A binder for this site on the transcription regulator PadR N-terminal domain-containing protein must cover a surface where charged side chains lie among aromatic and aliphatic ones. Burying the nonpolar groups is generally favorable, but taking water away from their charged neighbors has a cost that new interactions must repay.

The target sequence, which may be one domain of the protein, is: MSINKYFRHTPAFILLFLAQKPAYGALLFKRLDEEMPFNLIDTPALYRALNSLEKEGAIEAYWDTSEPGPAKKWYQITQKGMEKLSVLKQDIEKRKKDLDFFLETYGELQIWN

The starting binder is an antibody Fv: VH: QITLKESGPTLVKPTQTLTLTCTFSGFSLSTSNVGVSWIRQPPGKALEWLASIWLYNITRNNPSLKSRLTVTKDTSKNQVVLTMTNMDPVDTATYYCARTGDRPGEAGAFAIWGQGTLVTVSS VL: DIQMTQSPSSLSTSVGDRVTITCRASQDIDDELAWYQQKPGKAPKLLIYAASRLHSGVASRFSGSGSGTDFTFTISSLQPEDVATYFCQQGFSTGYTFGQGTKLEIK

Modelled complex:
């Protein structure tokens, strides 16, 4: 299975960007793809996470009908979403410590080919 | 009606710290999902975004100014405060506070501006 | 950061003329572009947001178009009160950036 299907931090990045401004799904995906150095979040993963976050009340949706064409579904973060973002930040800090340990240990090894 | 107004010193010496206050009315930064930003304009030059603060105390600073900038808010006073350290004559500019729009699609645009305050940095 | 390149830097035309100003982003910014009018000694005024949407209270002679990297601002029939500097701004990233501006004058 590809690493992309199991990127565990998708909800954290969604909430991080929605805390800055509201967005519809395609706009949010474009921001993730342009602003993350190595974006692993694909479109199916994004919309699965958006649906899950909406169900738990971490984000809420509203419709933009102010322009011609199909209405756009906009998302914005809620107070519950901000609380979740804080918890997810703490989890990311722990994962970063593990990754730092890996890189430090690898750098201490001498691996010959 | 929504208004923003900048206040603070108009003359600052090199190396000093500038503190500017944006006082606003007609909305609450504790309940409205909008952003307030500091934007400056040197005489005859382009606008430059400095820093932003949003509803949930999320802030972002212009990376070209590194750690010189701090933005905070006091929601009980309807104020946003910019602190900028180590001022230099090149920082002479009109400083604005501005708020994003609240309609769909307006979140990336500055719909409401203060009058601006000219800050001169000289010895 | 996202660089905004605006053209022309200045423009002198006659009342009633059609005015066109362009803005190019250094990367795809979708439709997250705004246009502002700034008169001397005044704060900027938002005219167009989301590339093509007219801000409340703005005259209908102002319009915008484009998406991606190339954007156009148009005044359909120049009026004397339109003498100002015009700026584009990207709001795609919250590291906001502005064009250098276009000074518009009347002959």
């Amino acid at each position: 299975m590809s690493i992309n299907k199991y990127f565990r931090h998708t909800p954290a990045f969604i909430l991080l960007f929605l805390a800055q401004k509201p967005a519809y799904g395609a706009l949010l995906f474009k921001r993730l793809d342009e602003e993350m150095p190595f974006n692993l979040i694909d479109t199916p993963a994004l919309y699965r996470a958006l649906n899950s976050l909406e169900k738990e009340g971490a984000i809420e949706a509203y419709w933009d009908t102010s322009e011609p064409g199909p209405a756009k579904k906009w998302y914005q973060i809620t107070q519950k979403g901000m609380e979740k973002l804080s918890v997810l930040k703490q989890d990311i800090e722990k994962r970063k410590k593990d990754l730092d340990f890996f890189l430090e240990t690898y750098g201490e090894l001498q691996i010959w080919n | 009606q929504i208004t923003l107004k900048e206040s603070g010193p108009t003359l600052v010496k090199p190396t000093q710290t500038l503190t500017l206050t944006c006082t606003f009315s007609g909305f609450s930064l504790s309940t409205s999902n909008v952003g307030v930003s500091w934007i400056r304009q040197p005489p005859g030059k382009a606008l430059e975004w400095l820093a932003s603060i949003w509803l949930y105390n999320i802030t972002r600073n212009n990376p070209s100014l590194k750690s010189r900038l701090t933005v905070t808010k006091d929601t009980s006073k309807n104020q946003v405060v910019l602190t900028m350290t180590n001022m230099d004559p090149v920082d002479t500019a009109t400083y604005y506070c501005a708020r994003t729009g609240d309609r769909p699609g307006e979140a990336g645009a500055f719909a409401i501006w203060g009058q601006g305050t000219l800050v001169t940095v000289s010895s | 950061d996202i660089q905004m390149t605006q053209s022309p830097s200045s423009l002198s035309t006659s009342v009633g003329d059609r005015v066109t100003i362009t803005c190019r982003a250094s990367q795809d910014i979708d439709d997250e572009l705004a246009w502002y009018q700034q008169k001397p000694g005044k704060a900027p005024k938002l005219l167009i947001y989301a590339a093509s949407r007219l801000h409340s209270g703005v005259a209908s002679r102002f319009s915008g178009s484009g998406s991606g990297t190339d954007f156009t601002f148009t005044i359909s029939s120049l009026q004397p009160e339109d003498v100002a500097t015009y700026f584009c701004q990207q709001g795609f990233s919250t590291g906001y950036t502005f064009g250098q501006g276009t000074k518009l004058e009347i002959k």

HC and LC mark residues of the binder's heavy and light chains, and unprefixed residues belong to the target. Numbering runs sequentially along each chain and follows no antibody scheme. All structures and effects on binding are computed, and none has been tested experimentally.

The first trial makes HC G105P + LC F92L + LC S93T, which the model suggests raises affinity above that of the starting design. HC G105 only grazes W74, whereas proline rests against Y62, D64 and W74 and may also stiffen CDR-H3. Nearby, HC P104 and HC A107 gain contact with P22. In CDR-L3, LC L92 keeps L27 and K30 but gives up R31 and E34, while LC T93 packs against E35. Their separate contributions are unknown, and all three mutations enter the baseline, the best design so far.

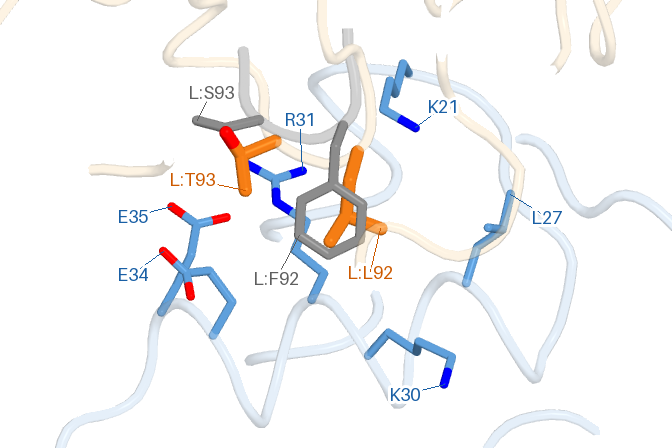
LC F92L + LC S93T are shown near L27, K30, R31 and E35, with old side chains gray, new ones orange and target residues blue. These views use one predicted model apiece and draw its polar contacts as dashes; the description keeps to bonds found in a majority of the models.

With HC W54Q + LC T94E, predicted engagement with the target fades. HC Q54 keeps the hydrogen bond to the Q20 backbone and adds one to that of A19, but lacks tryptophan's packing against Q20. LC E94 loses threonine's hydrogen bonds to Q20 and R31 and its packing against Q20 and K21. Both chains thus loosen their hold on Q20, a plausible cause, and neither mutation is kept.

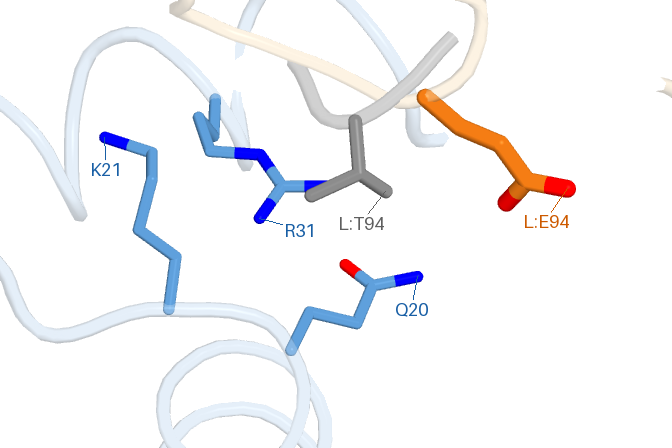
LC T94E is shown with target residues Q20, K21 and R31.

For HC W54T + HC Y56M + HC P104I, we'd expect binding far weaker than the baseline's. The short HC T54 hardly reaches Q20, HC M56 retains M82 but loses I77 and Q79, and HC I104 loses Q76. Removing two aromatic rings from CDR-H2 probably leaves it poorly packed, though the blame cannot be divided. The baseline stands.

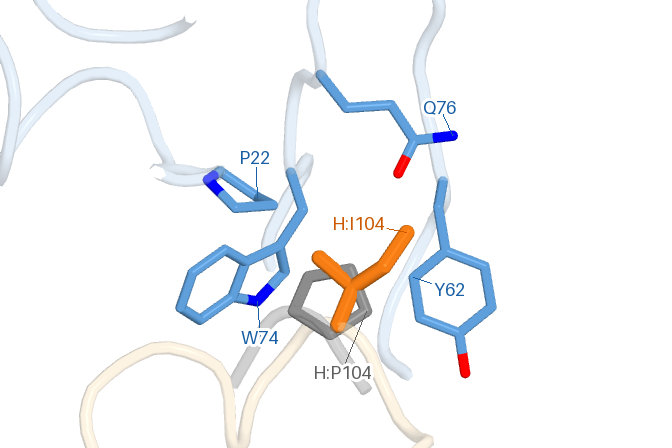
HC P104I is shown with target residues P22, Y62, W74 and Q76.

The model suggests that HC N33L + HC R60H + LC Q27K lowers affinity, so the set is dropped. Each mutation trades a polar interaction for packing: HC L33 cannot hydrogen-bond to Q76, LC K27 loses the hydrogen bond to E34, and HC H60 lies against Q20 without arginine's salt bridge to E35. Removing a positive charge beside R31 apparently does not make up the difference.

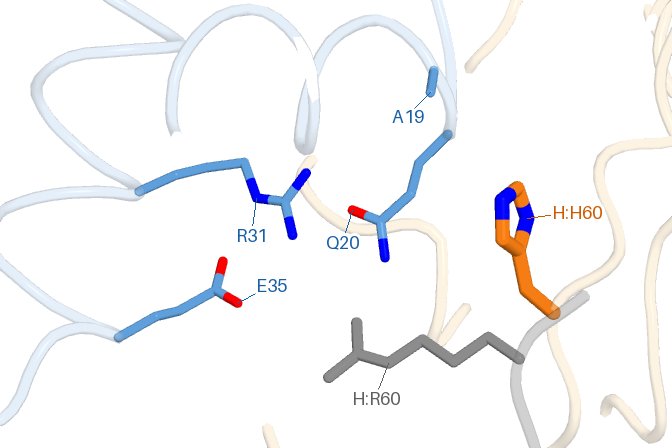
HC R60H is shown with target residues A19, Q20, R31 and E35.

In the HC N33H + LC E32F + LC R53H trial, predicted engagement falls sharply, and the baseline stays. The model cannot place this variant reliably, so only the old contacts can be read. HC N33 hydrogen-bonds to Q76, LC E32 pairs with K21, and LC R53 pairs with D64 and E67 while hydrogen-bonding to S66. A shorter, mostly neutral histidine may serve that acidic patch poorly.

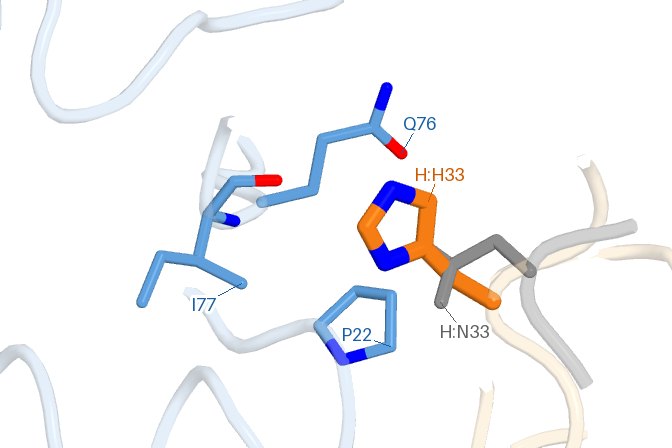
HC N33H is shown with target residues P22, Q76 and I77.

For LC E32Q + LC G95S, we'd expect stronger binding than the baseline's. LC Q32 still lies against L27 but gives up the salt bridge to K21, which gains a hydrogen bond from the LC L92 backbone. LC S95, like the glycine before it, makes no lasting contact. A neutral amide may be cheaper to bury beside L27 than a carboxylate, although the serine could help indirectly. Both mutations are carried forward.

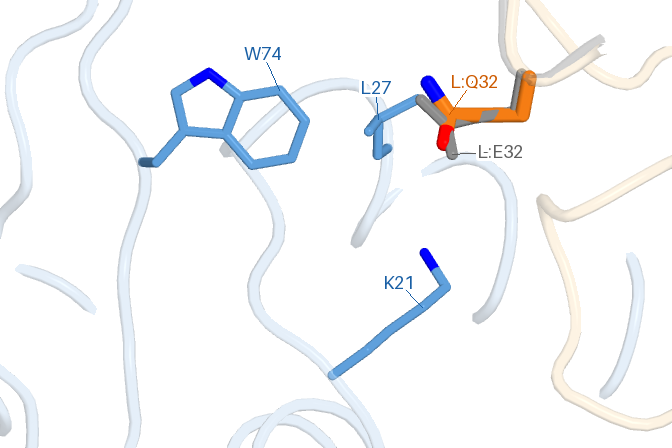
LC E32Q is shown with target residues K21, L27 and W74.

The model suggests that HC I58F + HC P104I + HC P105H leaves affinity lower than before. HC F58 exchanges M82 for L16, A19 and Q20. In CDR-H3, HC I104 loses Q76, and HC H105 keeps W74 but loses Y62 and D64. The paired prolines may fit this strand surface better than larger, more flexible residues do. The baseline is unchanged.

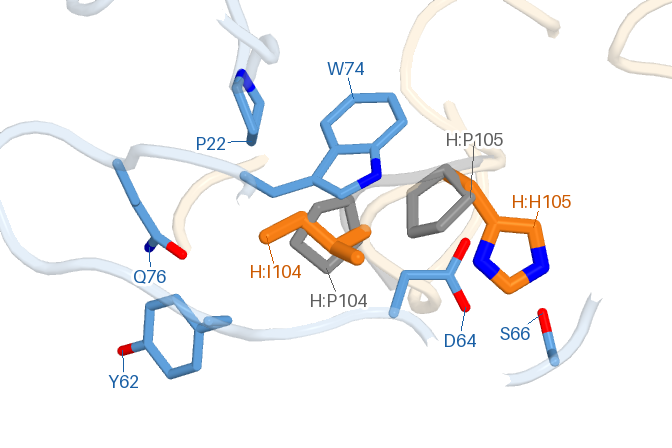
HC P104I + HC P105H are shown with target residues Y62, D64, W74 and Q76.

The LC G91Y + LC T93N variant's modeled engagement likely weakens, and it is set aside. LC G91 and LC L92 both hydrogen-bond to K21 through their backbones, and both bonds disappear, perhaps because the bulky tyrosine displaces the loop. LC N93 also loses the packing against E35. A new hydrogen bond from LC Q32 to K21 seems insufficient compensation.

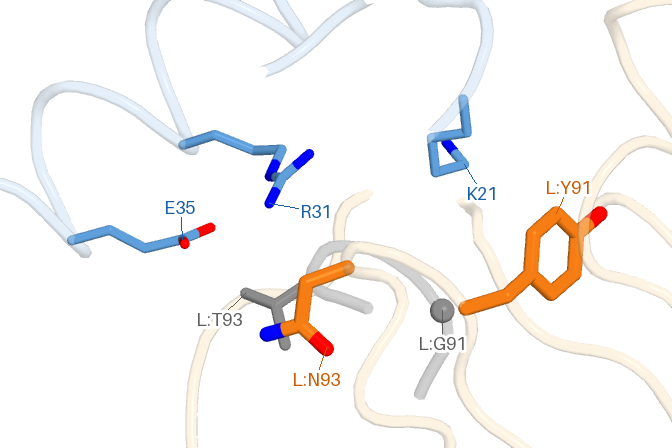
LC G91Y + LC T93N are shown with target residues K21, R31 and E35.

For HC N33M + HC I58V, we'd expect binding on par with the baseline's. HC M33 loses the hydrogen bond to Q76, while the smaller HC V58 keeps M82 and adds A19. Either that bond is worth little or the altered packing offsets it. Neither mutation is adopted.

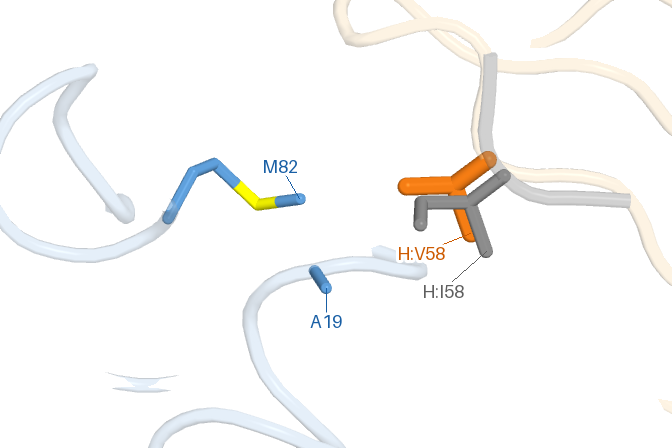
HC I58V is shown with target residues A19 and M82.

The model suggests that LC D31A + LC L92F leaves affinity about where it was, so the baseline remains. Alanine removes a salt bridge to K72. The restored phenylalanine extends its packing to E34, and its backbone hydrogen bond switches from K21 to R31. Gains and losses may cancel, so this does not prove the salt bridge dispensable.

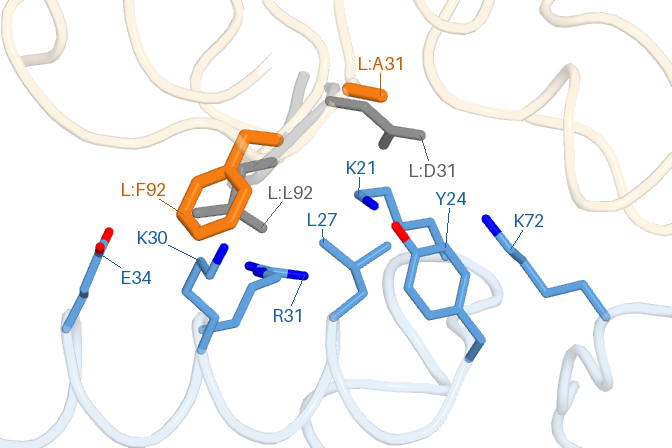
LC D31A + LC L92F are shown with target residues K21, R31, E34 and K72.

With HC N33R + HC P105A + LC T93V, predicted engagement holds roughly steady. HC R33 replaces the hydrogen bond to Q76 with packing and bonds to the I77 backbone. LC V93 meets E35 as threonine does, suggesting that a branched shape suffices for that contact. HC A105 loses most of proline's packing, so that proline appears replaceable in this combination. The set is not kept.

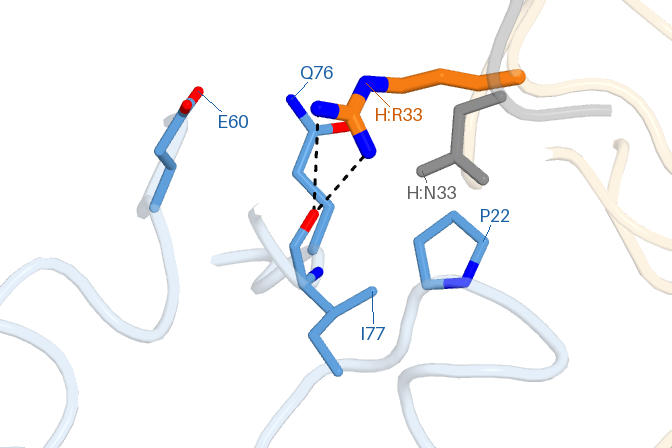
HC N33R is shown with target residues P22, E60, Q76 and I77.

For HC R60M + LC Q32D, we'd expect much weaker binding, and the baseline is retained. HC M60 removes the charge beside R31, and LC D32 forms a salt bridge to K21, both attractive on paper. However, neither LC D32 nor LC D30 now packs against L27, LC T93 loses E35, and LC T94 loses its hydrogen bond to Q20. The new ion pair probably cannot repay its desolvation and this wider disruption.

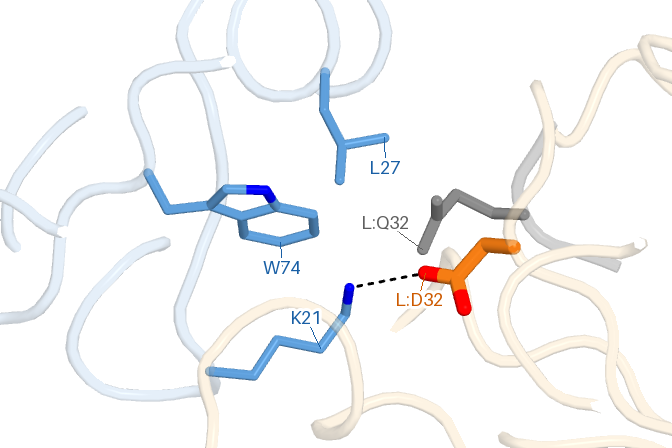
LC Q32D is shown with target residues K21, L27 and W74.

The model suggests that HC Y56L + LC Q27K leaves affinity higher than before. HC L56 gives up tyrosine's contacts with I77 and Q79 and sits against the helical residues M82 and L85, a good chemical match for leucine. Around it, HC L55 gains M82, HC I58 shifts to L16 and Q20, and HC N33 loses its bond to Q76. LC K27 turns a glancing contact with E34 into a salt bridge, which it did not form in its earlier combination. Either mutation could drive the gain, and both join the baseline.

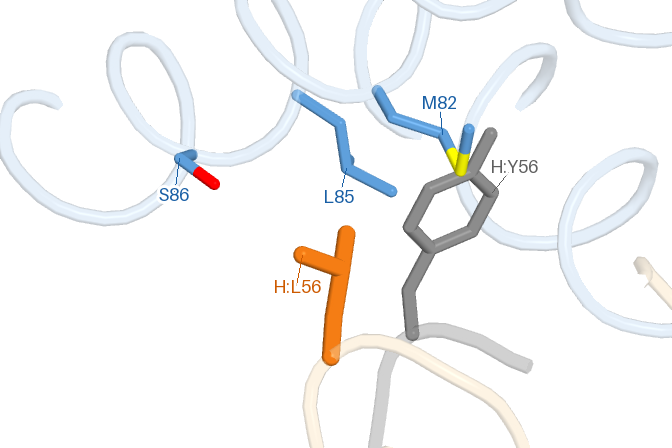
HC Y56L is shown near target residues M82, L85 and S86, with the old binder laid onto the new pose.

The LC D31Y + LC L92Y variant's engagement is predicted to fade. LC Y31 replaces the K72 salt bridge with a hydrogen bond and loses the bond to Y24. LC Y92 adds packing and hydrogen bonds at R31 and E34 but releases K21. Since a similar exchange is tolerated with alanine and phenylalanine, accommodating the tyrosines may be the difficulty, but the contacts do not settle it. Both are discarded.

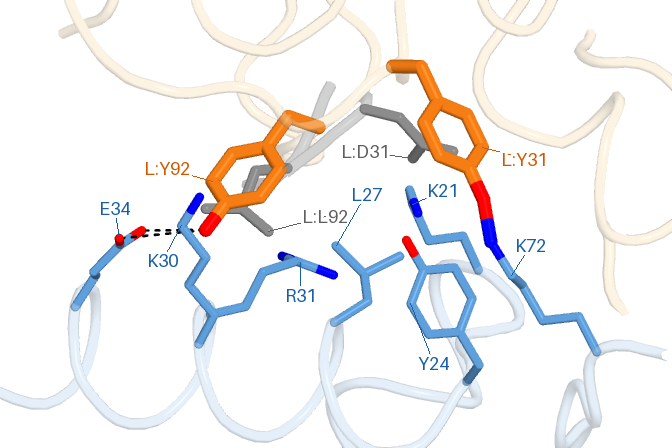
LC D31Y + LC L92Y are shown with target residues K21, Y24, R31, E34 and K72.

For HC N33D + LC G91K, we'd expect weaker binding than the baseline's, and neither is kept. HC D33 only brushes the target, as asparagine now does, and LC K91 preserves the backbone bond to K21. These local contacts explain little, though farther away K30 loses its packing with LC D28 and its salt bridge with LC D30.

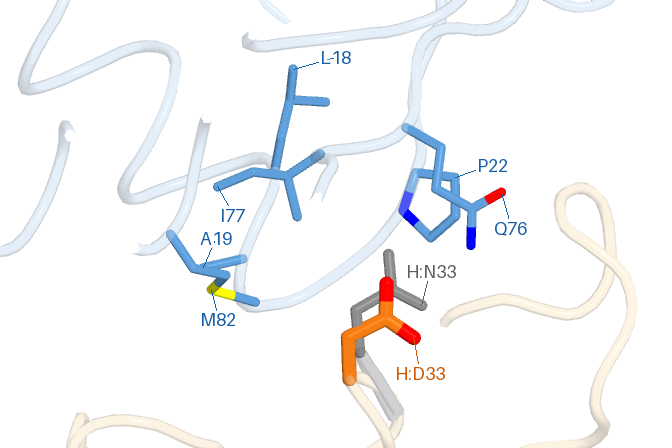
HC N33D is shown with target residues A19, Q76, I77 and M82.

The model suggests that HC W54S + HC P105R leaves affinity far lower, so the baseline holds. Serine loses tryptophan's packing and hydrogen bond at Q20, echoing the earlier threonine. HC R105 gains a salt bridge to D64 and a hydrogen bond to S66, but LC R53 loses its own bridge to D64. The two arginines may be competing for one partner.

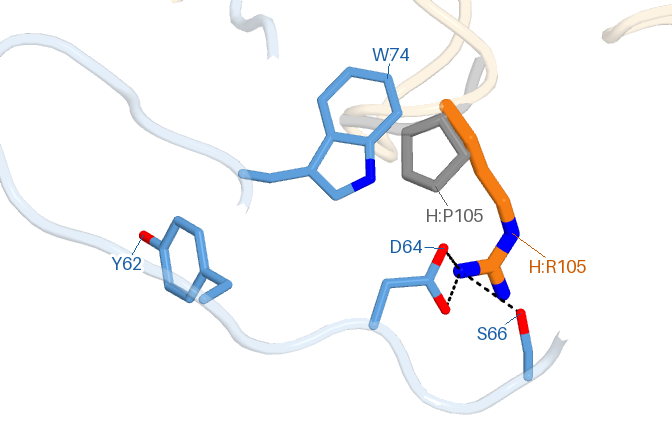
HC P105R is shown with target residues Y62, D64, S66 and W74.

With HC I58T + LC Q32E + LC L92F, modeled engagement likely declines. HC T58 loses isoleucine's packing against L16 and Q20. LC E32 restores the K21 salt bridge, and LC F92 again moves its backbone bond to R31. Lost nonpolar contact and the cost of burying an acid are both plausible causes, and the set is rejected.

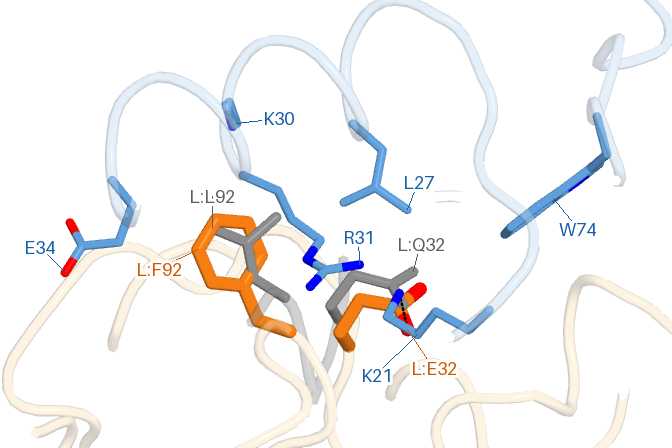
LC Q32E + LC L92F are shown with target residues K21, L27, K30, R31 and E34.

The best design overall carries HC Y56L + HC G105P + LC Q27K + LC E32Q + LC F92L + LC S93T + LC G95S. Its interface is modeled with confidence, and it is predicted to bind far more strongly than the starting design.

Its sequence is: VH: QITLKESGPTLVKPTQTLTLTCTFSGFSLSTSNVGVSWIRQPPGKALEWLASIWLLNITRNNPSLKSRLTVTKDTSKNQVVLTMTNMDPVDTATYYCARTGDRPPEAGAFAIWGQGTLVTVSS VL: DIQMTQSPSSLSTSVGDRVTITCRASKDIDDQLAWYQQKPGKAPKLLIYAASRLHSGVASRFSGSGSGTDFTFTISSLQPEDVATYFCQQGLTTSYTFGQGTKLEIK

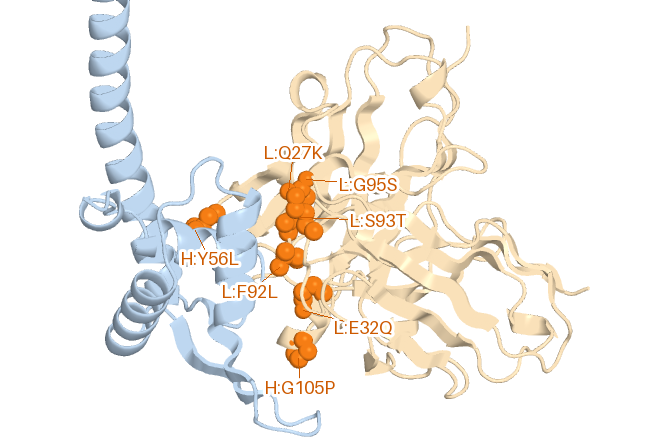
The final complex is shown with the target pale blue, the binder pale orange and side chains that differ from the start as orange spheres.

On the heavy chain, the predictions favor close packing: a large aromatic at HC 54 against Q20, aliphatic residues at HC 55, 56 and 58 against M82, L85 and L16, and proline at HC 104 followed by a compact residue over W74. On the light chain, they favor complementary charges, with LC D28 and LC D30 at K30, LC K27 at E34, and LC R53 at D64 and E67. Around Q20 and K21 they prefer neutral partners, namely glutamine at LC 32, glycine at LC 91 and threonine at LC 94.

The predictions disfavor shrinking HC W54, replacing HC R60 with histidine or methionine, adding bulk at LC 91, and placing an acid at LC 32, even though it pairs with K21. Because every trial combines mutations, these preferences are inferences, firmest where they recur, as at HC 54 and LC 32.